# Tuning a helical minibinder against arsenate reductase

The starting design is a 76-residue minibinder that lays two helices across a bacterial arsenate reductase. Every structure and outcome here comes from computational prediction, with no affinity measured in the lab.

Target sequence: MFYLYYGETVPIEVSMPMKKIYHLSSCSTCQRIIKDLQPLTDFELQDIKSEPITTSQLEEMHSLSNSYEALFSKRAVLYRERNLKEQNLTEDDFKDLILEQYTFLKRPVIIVDDQIFIGNSKKVVEAAKKAIHS

Starting design: SEEERLAEQVQYLFQLALILVEQLEARKGDPAAEEERARIEAELARVRAEFVRVRREYVRVRRRNAAASSQSPAAQ

In silico complex, binder last:
């Protein structure tokens, strides 16, 4: 295990900002939600089309959601075009699909310290707003 | 400091989880590796649970330290 070898470890630092929003800047719903959440002090924002998520970013989201399916958008055009509803998808399948195509990630994904808020429902957005400003 | 130790633990556990995810991916679809995949999956589940627990502790300590630093030292 190369990363755990004492005295000869290569430092591998994975950025893990405590306050992060994954969004799509071309999405008017995301734009409206982000405006409503202001002020967003010390938040890092990532447009998932122009800056695709990494395996490490998805693993952080999973650590907080405990499910890749919770992060997966069934509203994506490719979900219908590939008939994925008719398939018995596993957690591994959801992970692979999200990493393959940004449209499979639910938007926005909001991380506030040890909490995660996924999607655009009014209930989720209100909970996120409370967490951000408390 | 406690905060620094917890931050290091969080990073360590996260790196370990990423390694285990990579090991599962390398063995994807190999029926000869089913027993080894099951062992790696069990270890990953344990590491993920520990990561979440330590991250919550780190957040709690970080918030406590931030609150303490916002108070006047002259009052002490």
């Amino acid at each position: 295990m190369f990363y755990l070898y004492y005295g000869e470890t290569v430092p591998i630092e994975v950025s893990m900002p405590m306050k992060k929003i994954y969004h799509l800047s071309s999405c008017s719903t995301c734009q409206r939600i982000i405006k409503d959440l202001q002020p967003l002090t010390d938040f890092e924002l990532q447009d998932i089309k122009s800056e695709p998520i990494t395996t490490s970013q998805l693993e952080e989201m999973h650590s907080l959601s405990n499910s890749y399916e919770a992060l997966f958008s069934k509203r994506a055009v490719l979900y219908r075009e590939r008939n994925l509803k008719e398939q018995n998808l596993t957690e591994d399948d959801f992970k692979d699909l999200i990493l393959e195509q940004y449209t499979f990630l639910k938007r926005p994904v909001i991380i506030v310290d040890d909490q995660i808020f996924i999607g655009n429902s009014k209930k989720v957005v209100e909970a996120a707003k409370k967490a951000i400003h408390s | 400091s406690e905060e620094e130790r917890l931050a290091e633990q969080v990073q360590y556990l996260f790196q370990l989880a990423l390694i285990l995810v990579e090991q599962l991916e390398a063995r994807k679809g190999d029926p000869a590796a089913e027993e080894e995949r099951a062992r790696i999956e069990a270890e990953l589940a344990r590491v993920r649970a520990e990561f979440v627990r330590v991250r919550r502790e780190y957040v709690r300590v970080r918030r406590r330290n931030a609150a303490a630093s916002s108070q006047s030292p002259a009052a002490q």

On the binder's first helix, Phe14, Leu18 and Val21 rest against the target helix carrying Ser56, Glu59 and Glu60. The second helix brings Phe51 and Tyr58 to the target's Met16 and Met18, while its arginines pair with acidic side chains. Each mutant is built from and compared with the reference, the best design so far.

## Arg48Tyr and Arg63Trp

Can aromatic rings replace two binder arginines? Together, Arg48Tyr and Arg63Trp are predicted to diminish binding sharply. The arginines form salt bridges with the target's Glu59 and Asp113, respectively, and the mutant cannot be placed reliably. Lost charge pairing is a likely cause, though the two effects cannot be separated.

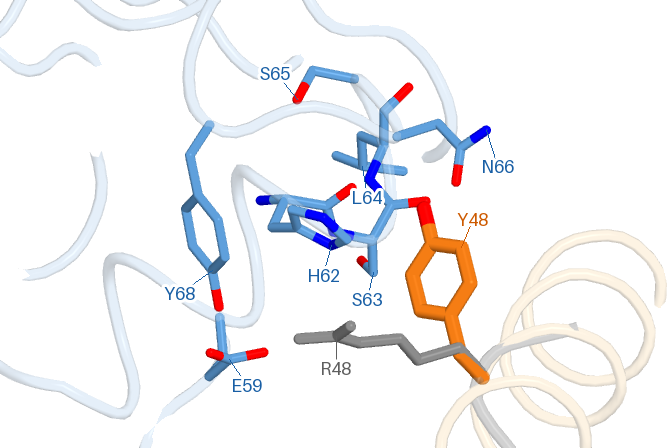
Arg48Tyr overlaid on the reference pose, with the old side chain gray, the new one orange, and target residues including Glu59, His62 and Tyr68 blue. These views use one predicted model apiece and draw its polar contacts as dashes; the text counts only contacts that most of the models share.

## Glu25Arg and Val59Ile

What do Glu25Arg and Val59Ile do together? Predicted binding falls steeply. The binder's Glu25 pairs with target Lys95 but also lies near Asp96, while its Val59 touches target Asp113. Charge reversal could cut either way, and without a dependable pose the cause stays open.

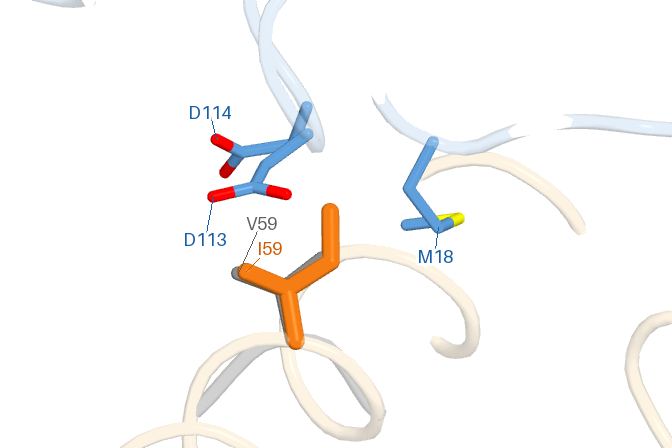
Val59Ile overlaid on the reference pose near target Met18, Asp113 and Asp114.

## Gln11Gly and Phe14Glu

How does Gln11Gly fare with Phe14Glu? The pair greatly diminishes modelled binding and leaves the placement uncertain. Gln11 only grazes the target, whereas Phe14 nestles against its Met16, Ser56, Glu59 and Glu60. Those acids may repel glutamate, and glycine may loosen the helix.

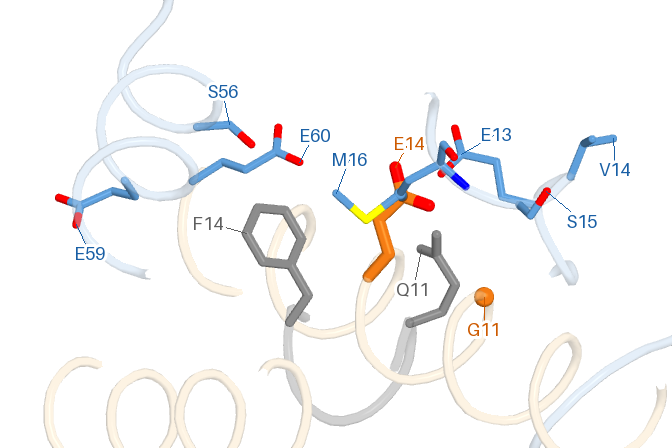
Gln11Gly and Phe14Glu beside target Val14, Met16, Glu59 and Glu60.

## Phe14Leu

Does Phe14Leu, which stays hydrophobic, behave differently? It too is predicted to diminish binding severely. No trustworthy pose emerges, suggesting that leucine cannot cover the stretch from target Met16 to Glu59 as the ring does.

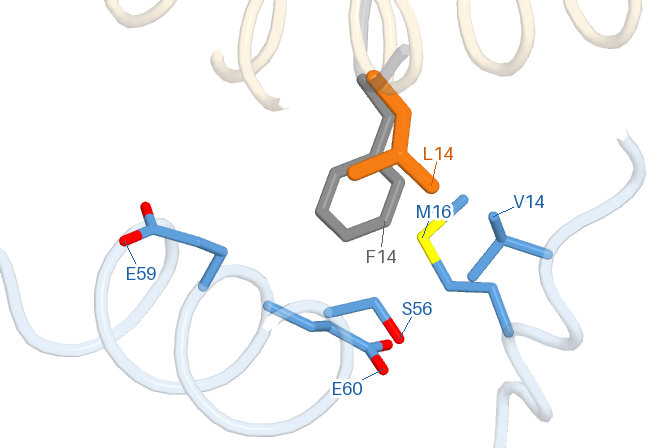
Phe14Leu overlaid on the reference pose near target Met16, Ser56, Glu59 and Glu60.

## Arg55Thr and Tyr58Lys

What follows from Arg55Thr plus Tyr58Lys? Computed binding drops far below the reference. Arg55 pairs with target Glu60, leans on Leu64 and hydrogen-bonds to the Asp113 backbone, while Tyr58 covers target Met18. The new contacts are unresolved, but threonine probably lacks the reach, and lysine offers no flat packing face.

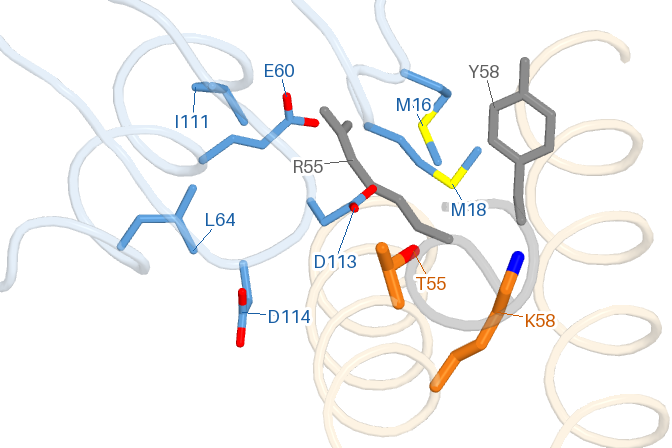
Arg55Thr and Tyr58Lys with target Met18, Glu60, Leu64 and Asp113.

## Val21Lys

Is there a place for a positive charge through Val21Lys? The prediction is much weaker binding, with no settled pose. Val21 lies against target Glu59, so a salt bridge looks possible, but compact packing may matter more here.

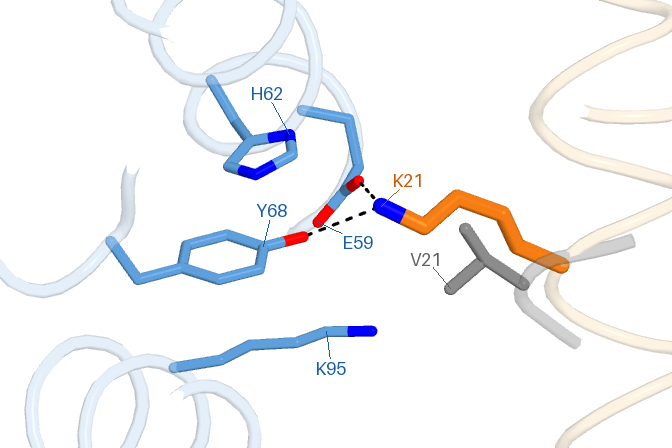
Val21Lys near target Glu59, His62, Tyr68 and Lys95.

## Leu16Trp and Leu18His

What about two new rings, Leu16Trp and Leu18His? They are expected to diminish binding heavily. Leu16 has no consistent target contact, while Leu18 sits on the target's Ser56 and Glu59. The mutant's position is unclear; polar histidine may spoil that packing, or tryptophan may disturb the binder itself.

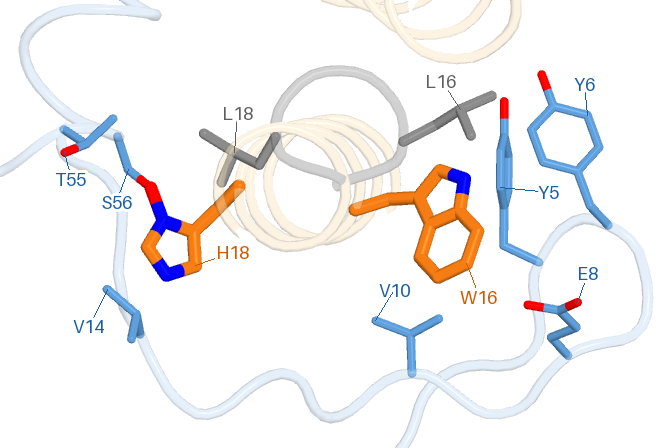
Leu16Trp and Leu18His with target Tyr5, Val14, Thr55 and Ser56.

## Phe14Arg

Can Phe14Arg trade the ring for a flat, charged group? Modelled binding suffers badly. Although target Glu59 and Glu60 are close by, no convincing complex forms. Charge attraction apparently cannot replace the ring's packing there and on Met16.

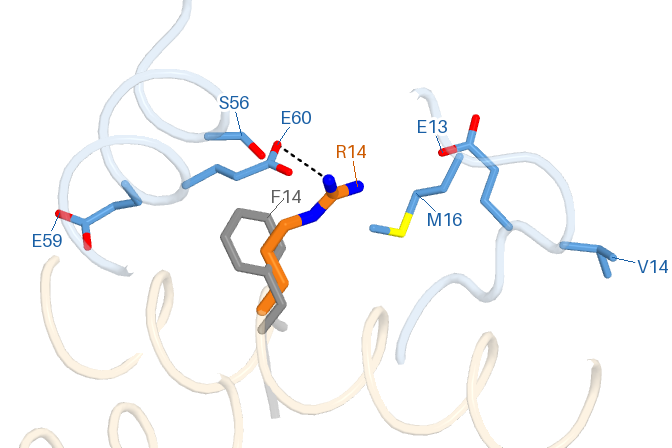
Phe14Arg among target Met16, Ser56, Glu59 and Glu60.

## Arg48Leu

What does Arg48Leu do alone? It is predicted to diminish binding drastically, leaving the docking in doubt. Leucine can reproduce neither arginine's salt bridge to target Glu59 nor its hydrogen bond to Tyr68. Losing this charge may also have hurt the earlier tyrosine mutant.

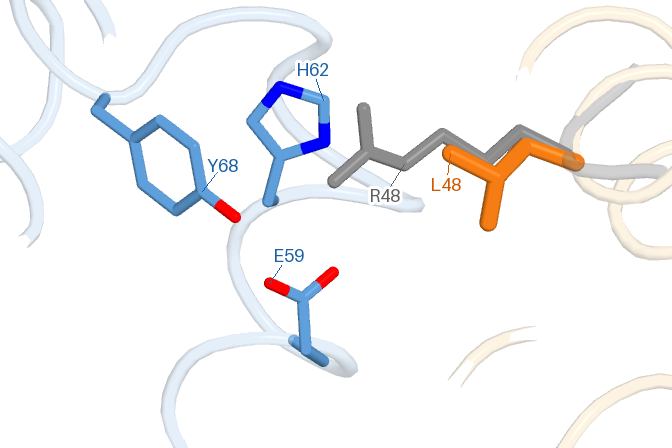
Arg48Leu overlaid on the reference pose near target Glu59, His62 and Tyr68.

## Phe51Tyr

Does the single hydroxyl added by Phe51Tyr matter? Yes, predicted binding plunges. Phe51 fits against target Met16 and Ser63, where the hydroxyl may lack room or a partner, though the mutant's structure is too uncertain to tell.

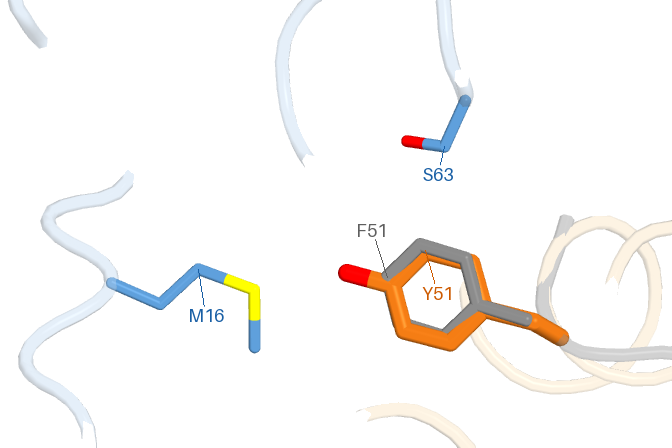
Phe51Tyr overlaid on the reference pose beside target Met16 and Ser63.

## Tyr58His

How does a smaller ring fare in Tyr58His? It greatly diminishes computed binding, and the binder finds no clear seat. Tyrosine rests on target Met18, and the more polar histidine probably offers methionine a poorer surface.

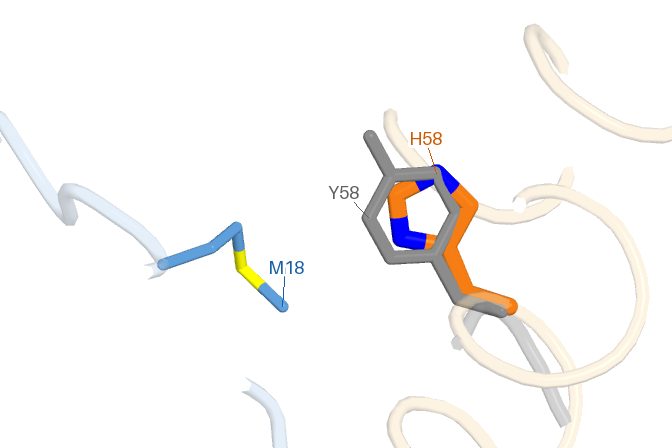
Tyr58His overlaid on the reference pose beside target Met18.

## Val52Pro

What happens with Val52Pro? A large loss of binding is predicted, with no reliable pose. Val52 only brushes target Ser63, so its contacts explain little. Proline lacks a backbone hydrogen-bond donor and probably distorts the second helix.

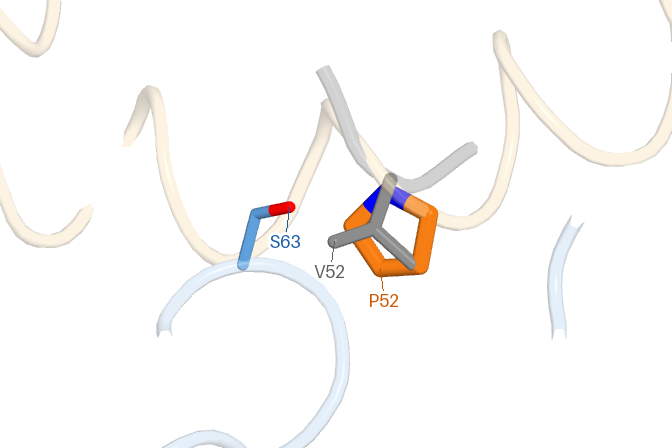
Val52Pro overlaid on the reference pose near target Ser63.

## Phe14Val

Would the compact side chain of Phe14Val serve? Expected binding is far weaker, and the arrangement is ill defined. Valine presumably leaves much of the surface between target Met16 and Glu59 uncovered.

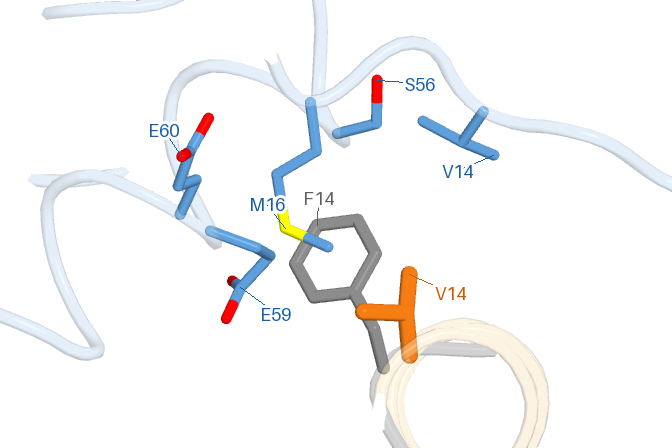
Phe14Val overlaid on the reference pose near target Met16, Ser56, Glu59 and Glu60.

## Phe14Lys

And the long, flexible side chain of Phe14Lys? This also diminishes modelled binding sharply. No credible pose pairs lysine with target Glu59 or Glu60. All the replacements here point to a need for phenylalanine's broad, nonpolar face.

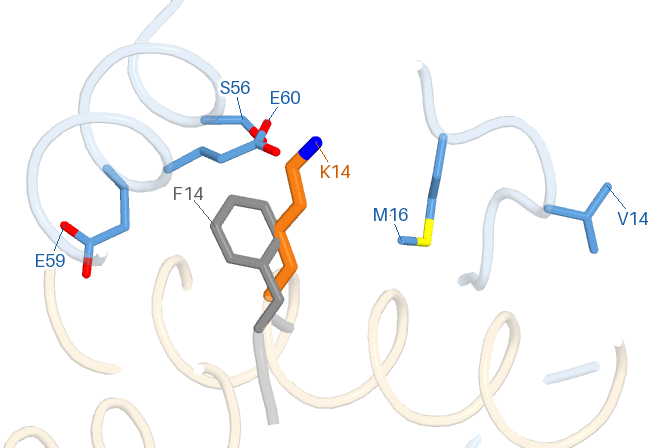
Phe14Lys among target Met16, Ser56, Glu59 and Glu60.

## Glu8Ile and Arg56Lys

What comes of combining Glu8Ile and Arg56Lys? The pair is predicted to boost binding greatly. Glu8 has no lasting target contact, but Ile8 meets target Met1. Where Arg56 only skims target Asp114, Lys56 packs against it and forms a salt bridge. Either mutation or both could be responsible, and both enter the new reference.

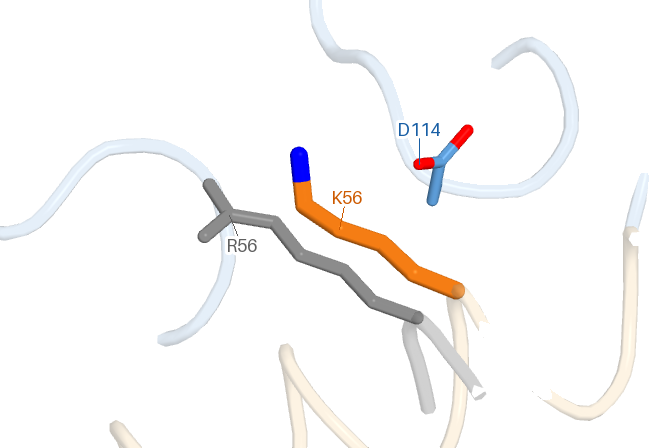
Arg56Lys beside target Asp114.

## Lys56Thr

How does the short, neutral side chain of Lys56Thr compare? It boosts predicted binding further and is carried forward with Ile8. A hydrogen bond to target Asp114 replaces the salt bridge. Threonine may gain by giving up less flexibility than lysine to make its contact.

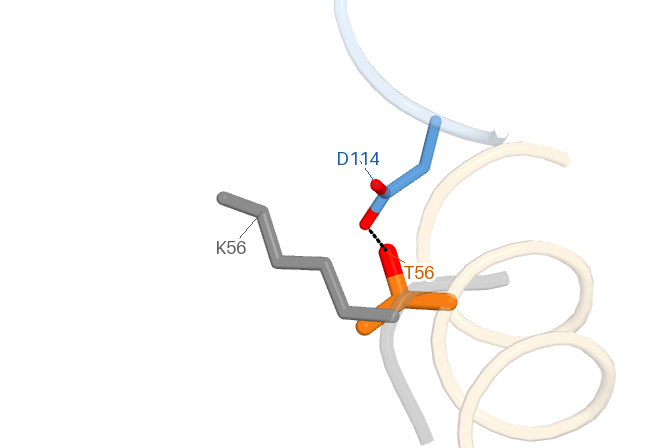
Lys56Thr beside target Asp114.

## Leu18Asp

What is the effect of Leu18Asp on this reference? Computed binding falls dramatically, and the placement becomes unreliable. Aspartate probably loses leucine's packing on target Ser56 and Glu59 while bringing like charges together.

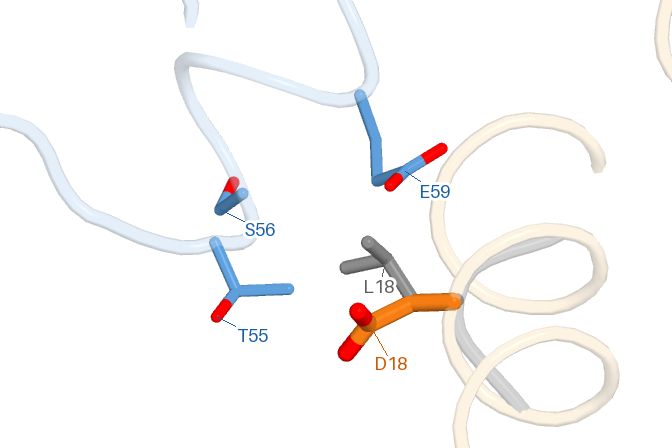
Leu18Asp overlaid on the reference pose near target Thr55, Ser56 and Glu59.

## Val21Glu

Does a negative charge suit the binder in Val21Glu? It is predicted to diminish binding severely, with no well-defined complex. Repulsion from target Glu59 may contribute, but since lysine also fares poorly, losing valine's compact nonpolar contact is the simpler explanation.

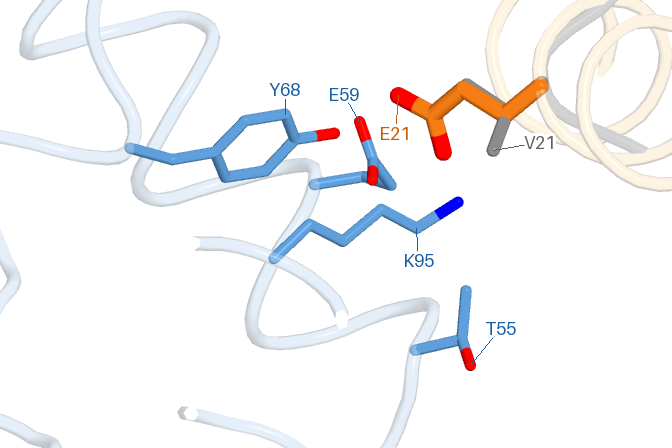
Val21Glu overlaid on the reference pose near target Thr55, Glu59, Tyr68 and Lys95.

## Thr56Tyr

What if Thr56Tyr moves the hydroxyl onto a ring? Modelled binding is much diminished. Tyrosine loses the hydrogen bond and scarcely meets target Asp114. The binder also shifts, and its Phe51 comes off target Met16, suggesting that bulk here disturbs packing elsewhere.

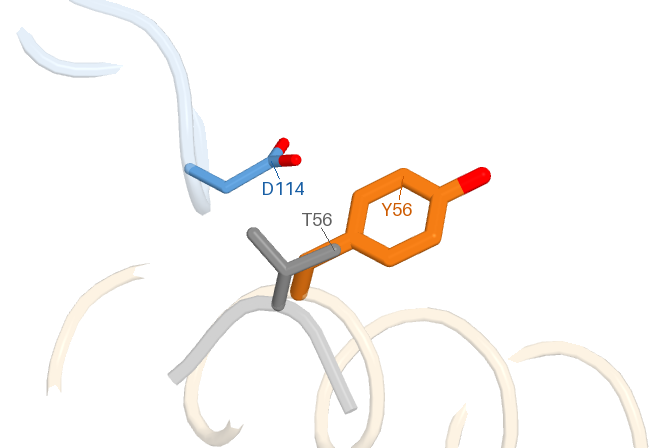
Thr56Tyr beside target Asp114.

## The design with Glu8Ile and Arg56Thr

The best design in the series differs from the start by Glu8Ile and Arg56Thr, and its predicted binding is far stronger.

Final design: SEEERLAIQVQYLFQLALILVEQLEARKGDPAAEEERARIEAELARVRAEFVRVRTEYVRVRRRNAAASSQSPAAQ

Its interface is modelled with confidence and keeps the central contacts. The binder's Ile8 now lies against target Ile12 rather than Met1, and its Tyr12 meets target Tyr3 and Tyr5.

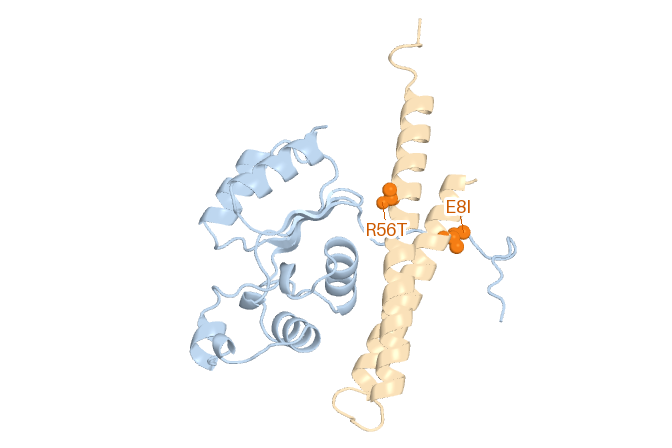
The final complex, with the target pale blue, the binder pale orange, and the Glu8Ile and Arg56Thr side chains as orange spheres.

## What this target wants from a binder

The predictions favor nonpolar packing, even against this acidic surface. On the binder, that means phenylalanine at 14 and 51 around target Met16, Tyr58 on target Met18, and aliphatic Leu18 and Val21 along target Glu59.

Around that core, they favor keeping the binder's Arg48 paired with target Glu59. Its Arg55 and Arg63 make similar bridges to target Glu60 and Asp113, though neither is tested alone. Position 56 does best with a small hydrogen-bonding residue facing target Asp114, and a hydrophobic residue at 8 may help.

The changes to avoid are charges at 14, 18 or 21, smaller side chains at 14 or 58, an added hydroxyl at 51, a bulky ring at 56, and proline within the second helix.